# Editing a nanobody against a DUF3127 domain-containing protein

This site on a DUF3127 domain-containing protein posed a mixed chemical problem. Aromatic and aliphatic side chains lay among lysines, arginines and acidic residues, so a binder had to cover greasy surface without stranding charged groups away from water or a partner.

Target sequence: MNCEAEGKILVALPTTNGQTKTGKDWQKKEFVLETIERFPLRMKFSMISFDGPVEDAPSVDEKVRVRFTVEAREINGKWYNDVRAYQVEKLS

Starting nanobody: EVQLVESGGGLVQPGRSLTLSCAASGFRIGMWLLGWYRQAPGKQRELVAAIYLVQIKYADSVKGRFTISRDNAKNSIYLQMNSLRPEDTALYYCAADLLGYPDSYWGQGTQVTVSS

Co-folded model of the target and the binder:
């Protein structure tokens, strides 16, 4: 599933770091994108890297095009969407 | 039930090629970090190659010789191993991690032996 959204970075959430049980370090940066339209909408998405920091992370107030995938997970009988960017293109 | 099943290992002469396969069941691989690891006798297990979304990484010792690939439709990853050397001899494992969560799985391994 290849999805796309354009907007402005409203929020950059705190960075999280962890390690998999296979010994790979990962870093996750999360953002809230707000669309530029008459009735703006907000989308939270993540950028996750392994073996190093997240590259090309956007800053608050930058206009971007986010290409992302969505997959749902069930946790304790509840379903959650996991929204992960694979490309963030800065627009000028 | 989650399973990772490796296949394609064997005995080959130096300079030859092998293709390893890892078939996943019980989950869809598209958002997971998938990787090939290897462990030679008396050595620690090491990463060989990994793929996550559009990100790919190789160990320095295999760059230019090995290629990882993913086929989401077959829920599988592959390792093309070219120009094999005796030092590539090891038990090769497939592993999957859901980054940001504790979910991790290992396969049982497939033996690759490079000897004349």

All structures and effects on binding here were computed, so they are plausible estimates rather than measurements. Numbering runs sequentially along each chain, not by an antibody scheme.

Initially, the binder's CDR2 loop lay against target I48, F50 and Y86, while CDR1 reached from target K24 to the strand around V70. CDR3 met target T20 to T22, W26, R73 and R84.

## Round 1: D to E at position 97

This edit scored level with the start and was not kept. Binder D97 had rested against target T20 and T22, hydrogen bonding to T22. Glutamate offered the same charge with longer reach, but could not be placed reliably.

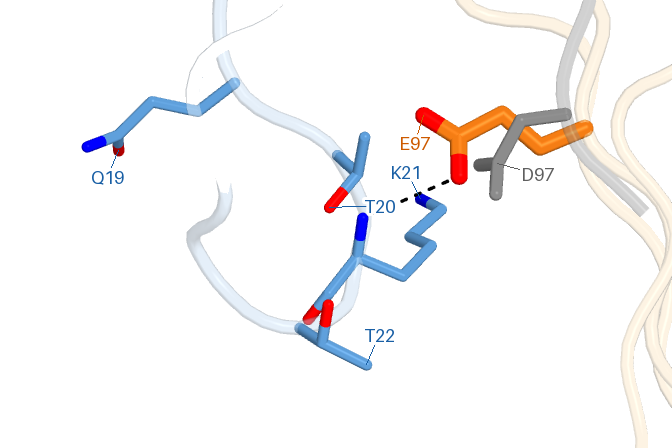
D to E at position 97 near target T20, K21 and T22, with the old side chain gray, the new orange and target residues blue. Throughout, dashed lines are the polar contacts of just the one model drawn; the discussion ignores those that don't recur across predictions.

## Round 2: L to V at position 33, L to Y at position 99

The pair was predicted to diminish binding and was dropped. Binder L33 had touched target K24 and F50, while L99 covered target W26 and I48 and bonded through its backbone to R84. Shrinking one leucine or enlarging the other may have spoiled the fit, though the new geometry was uncertain.

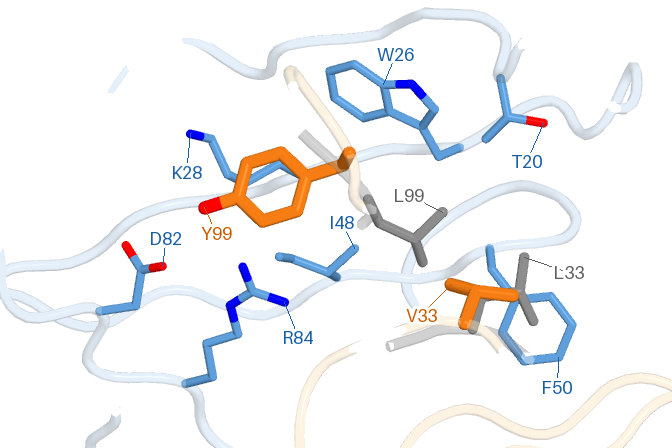
L to V at position 33 and L to Y at position 99, with target W26, I48, F50 and R84.

## Round 3: G to P at position 100

Proline scored far above the start, giving a new best design so far. Where glycine had grazed target W26, proline nestled against W26 and I48. Binder Y37 gained a hydrogen bond to target K24, and binder Q55 to target S49 and the F50 backbone, although binder M31 lost some packing. The ring probably supplied nonpolar surface while stiffening CDR3.

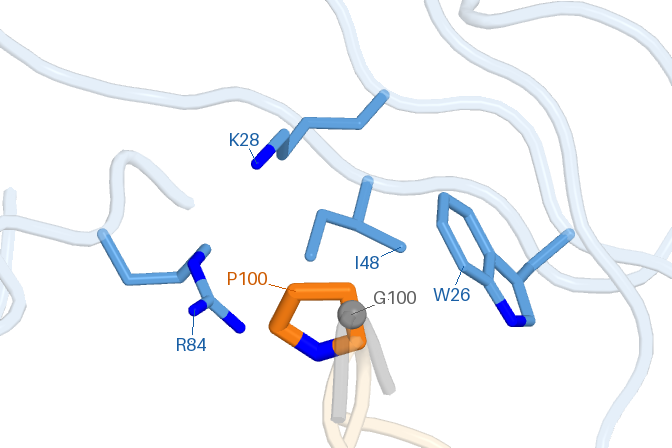
G to P at position 100, with target W26, K28, I48 and R84.

## Round 4: L to Y at position 98

Predicted binding hardly moved, so leucine stayed. It had contacted target R73; tyrosine also reached E71 and hydrogen bonded to D82. The extra contacts brought no evident advantage.

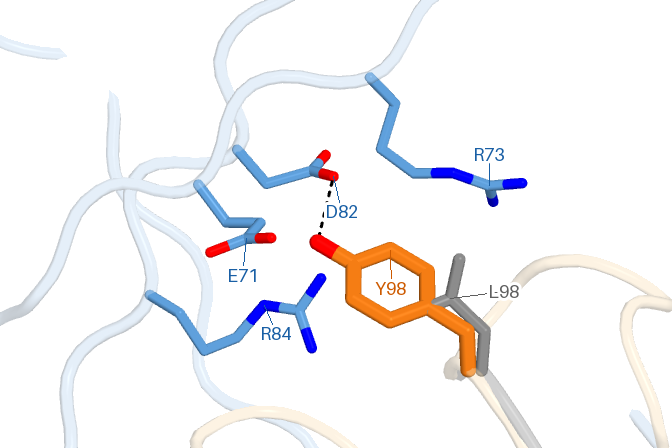
L to Y at position 98, with target E71, R73, D82 and R84.

## Round 5: Y to F at position 52

This edit was predicted to be very harmful and was discarded. Phenylalanine still covered target I48 and F50, but lacked the hydroxyl that had bonded to R84. Binder L33 and Y37 also lost interactions with target K24. The hydroxyl may have helped align the wider interface.

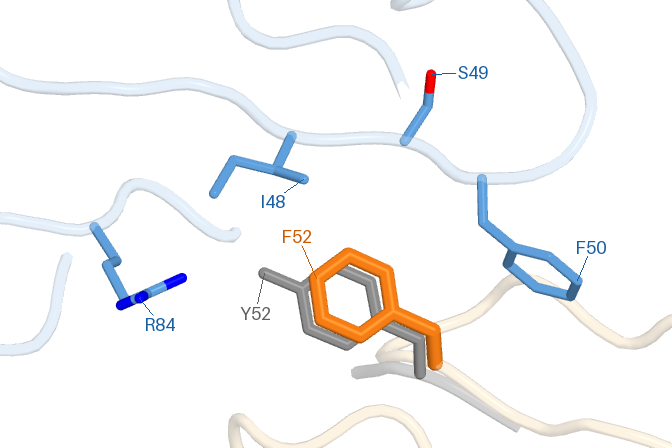
Y to F at position 52, with target I48, S49, F50 and R84.

## Round 6: A to Q at position 50, I to F at position 51, P to M at position 100

The trio scored far below the best design so far. Binder A50 had sat against target F50, which binder I51 only brushed, and P100 had covered target W26 and I48. Crowding in CDR2 or lost proline rigidity could have been responsible, but no dependable structure emerged.

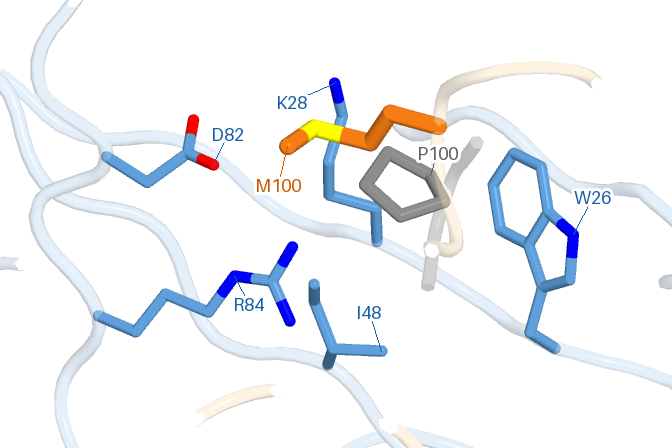
P to M at position 100, with target W26, I48 and R84.

## Round 7: Q to L at position 55

Leucine was predicted to diminish binding sharply and was rejected. Binder Q55 had hydrogen bonded to target S49 and the backbone of F50 and D51. Leucine's placement was uncertain, but its side chain could make no such bonds, a likely reason for the loss.

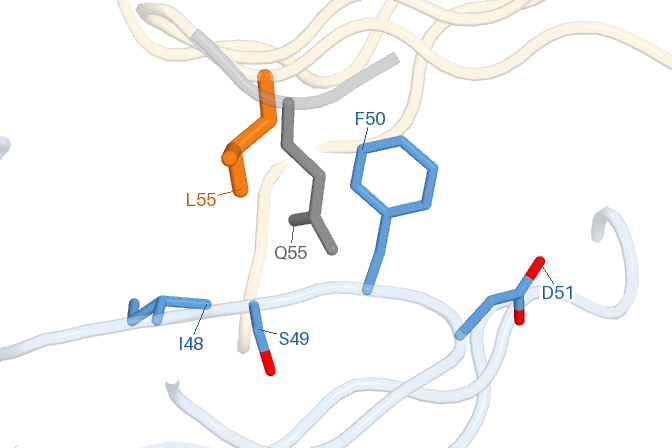
Q to L at position 55, with target S49, F50 and D51.

## Round 8: L to Y at position 53, I to W at position 56, Y to D at position 101

Together these scored far below the best design so far. Binder L53 had leaned on target Y86, I56 had skimmed target F50, and Y101 had met target R73 and bonded to D82. Without a trustworthy structure, added bulk could not be separated from the loss of that tyrosine.

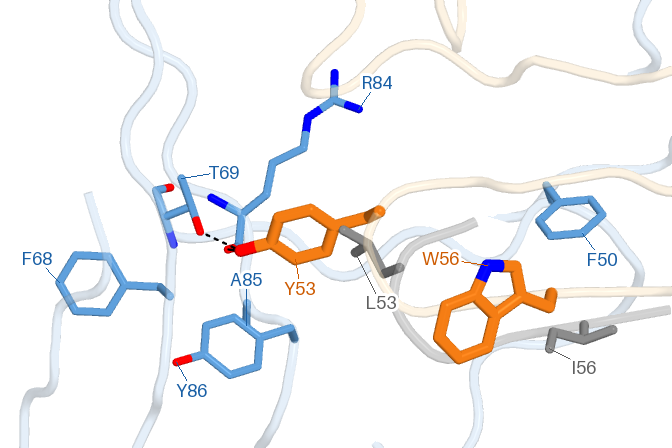
L to Y at position 53 and I to W at position 56, with target F50, R84 and Y86.

## Round 9: D to L at position 103

The edit was predicted to be harmful and was left behind. Binder D103 had formed a salt bridge with target R73, whereas leucine found no lasting partner. Binder Y37 and D97 also lost their bonds to target K24. An acid seemed better suited to this basic neighbourhood.

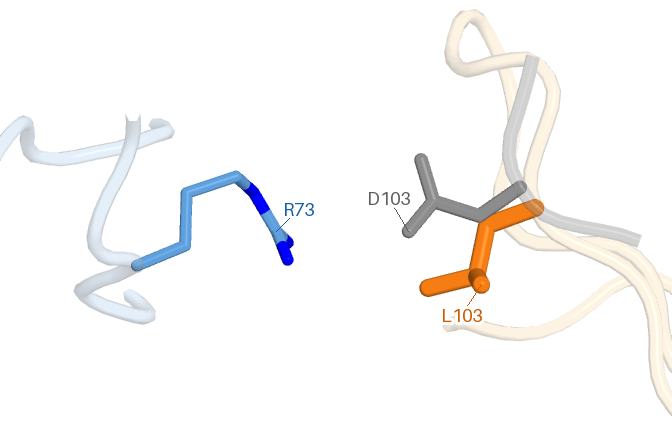
D to L at position 103, with target R73.

## Round 10: L to S at position 33, Q to M at position 55

This combination scored far below the best design so far and gave no reliable arrangement. Serine offered less surface for target K24 and F50, and methionine lacked the amide that had bonded around target S49. Either could have mattered.

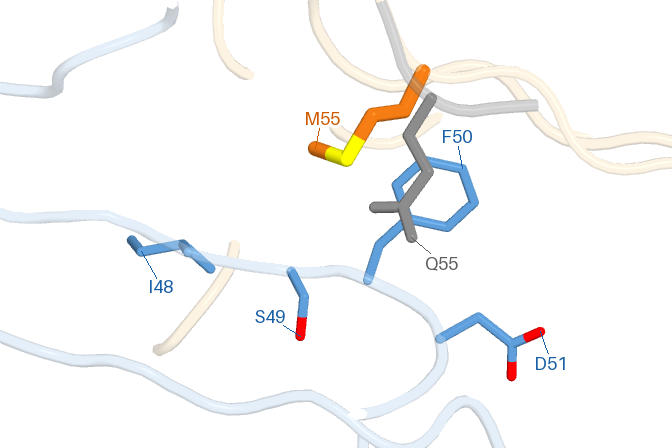
Q to M at position 55, with target S49, F50 and D51.

## Round 11: P to D at position 102

Aspartate was predicted to be harmless but no help, and was not adopted. It settled against target K21, which proline had scarcely reached, but formed no salt bridge. Binder M31 lost contact with target E71, and binder L98 with target R73, perhaps offsetting any gain.

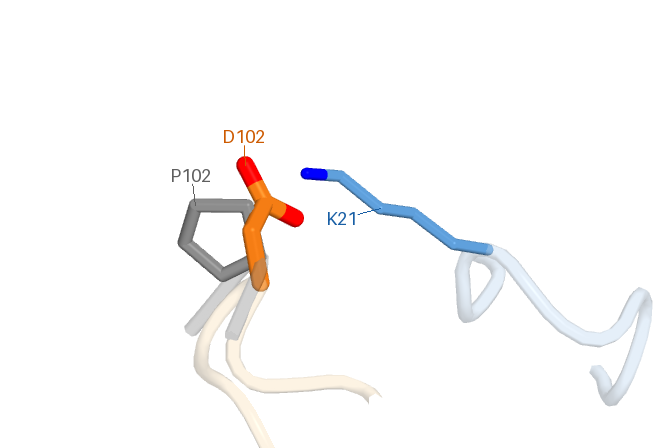
P to D at position 102, with target K21.

## Round 12: M to D at position 31, L to Q at position 33

These edits were predicted to diminish binding greatly and were dropped. Binder M31 had lain against target E71 and R84, and binder L33 against target K24 and F50. Polar replacements may have packed poorly, or aspartate may have repelled E71; the complex was too uncertain to tell.

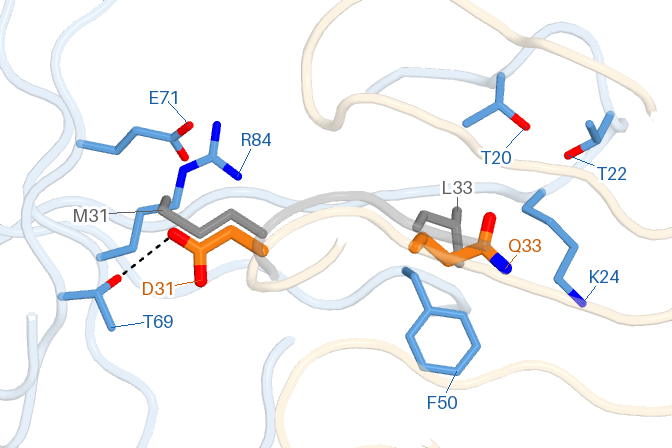
M to D at position 31 and L to Q at position 33, with target K24, F50, E71 and R84.

## Round 13: D to E at position 97, L to Y at position 98

The pair scored above the best design so far and replaced it. Binder E97 kept aspartate's hydrogen bond to target T22 and salt bridge to K24, adding a bond to T20. Binder Y98 extended beyond target R73 to D82 and R84, hydrogen bonding to D82. Meanwhile, binder Y101 lost its bond to target D82, and binder D103 its bridge to target R73.

Neither edit had helped alone, suggesting that these neighbours adjusted the loop cooperatively.

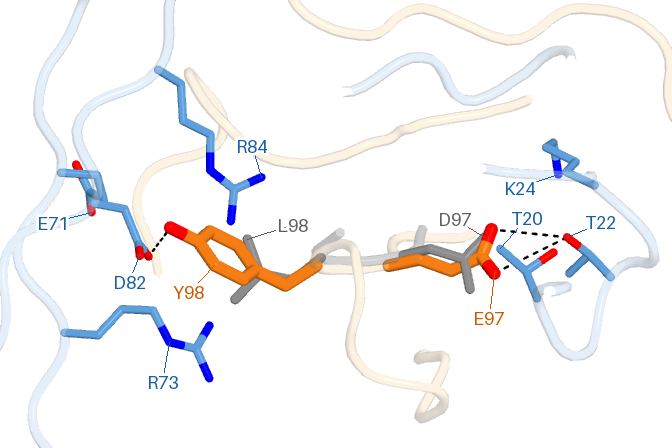
D to E at position 97 and L to Y at position 98, with target T20, T22, K24, R73 and D82.

## Round 14: L to M at position 34, P to D at position 102, D to E at position 103

This set was predicted to boost binding and was carried forward. Binder P102 and D103 had only grazed target K21; now D102 formed a salt bridge with target K21, and E103 with target R73. Binder position 34 made no persistent target contact before or after. Charge pairing was a plausible explanation, though no single edit could be credited.

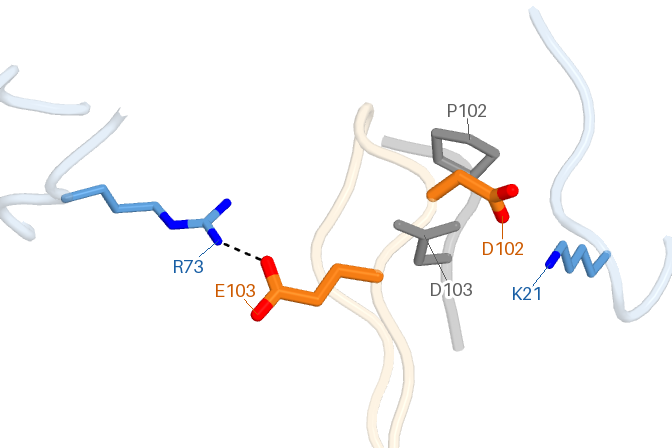
P to D at position 102 and D to E at position 103, with target K21 and R73.

## Round 15: M to G at position 31, Y to L at position 52, L to Y at position 53

The result scored far below the best design so far. Glycine surrendered most of methionine's contact with target T69 to E71 and R84. Binder L52 retained target F50 but lost I48 and the R84 hydrogen bond, echoing round 5. Binder Y53 still met target Y86, although binder V54 no longer did. Several losses probably contributed.

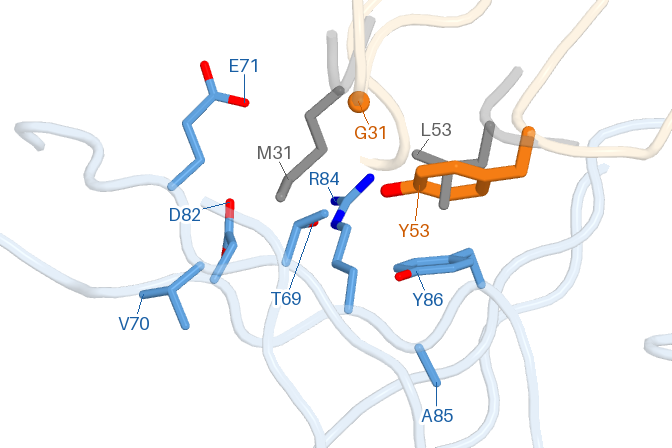
M to G at position 31 and L to Y at position 53, with target T69, E71, R84 and Y86.

## Round 16: Q to I at position 55, K to Y at position 57, Y to E at position 101

These edits were predicted to be very harmful and were not retained. The replacements could reproduce neither binder Q55's hydrogen bonds to target S49 and F50 nor binder K57's salt bridge to target D51. Binder Y101 had made only glancing contact. Lost polar pairing was a likely cause, but the geometry remained unresolved.

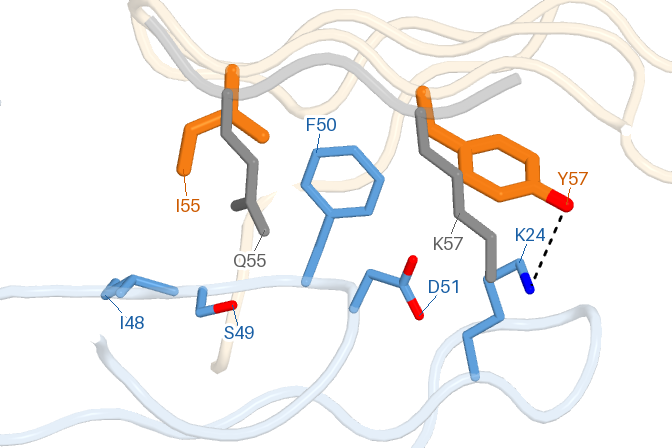
Q to I at position 55 and K to Y at position 57, with target S49, F50 and D51.

## The final design and what this target wants

The best design overall came from round 14 and scored far above the start, with a confidently predicted interface. It carried M34, E97, Y98, P100, D102 and E103.

Final sequence: EVQLVESGGGLVQPGRSLTLSCAASGFRIGMWLMGWYRQAPGKQRELVAAIYLVQIKYADSVKGRFTISRDNAKNSIYLQMNSLRPEDTALYYCAAEYLPYDESYWGQGTQVTVSS

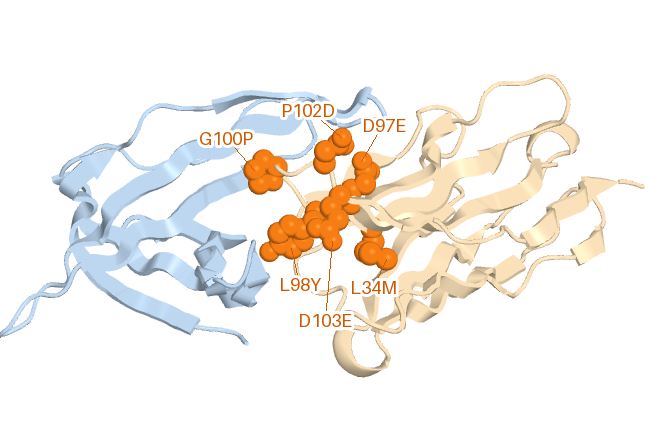
The final complex, with the target pale blue, the binder pale orange and side chains differing from the start as orange spheres.

The predictions favored nonpolar packing secured by specific hydrogen bonds. Single edits gave the strongest evidence: proline at binder position 100 against target W26, tyrosine at 52 bonding to target R84, and glutamine at 55 bonding around target S49 and F50.

In combination, they favored acids at binder positions 97, 102 and 103, facing target K24, K21 and R73 respectively, with tyrosine at 98 reaching target D82. Grouped edits also suggested, less firmly, keeping binder M31, L33 and L99 for packing and K57 for its salt bridge.

They argued against removing the binder's hydroxyl at 52, putting hydrophobic residues at 55 or 103 and, tentatively, using small or polar side chains at 31 and 33.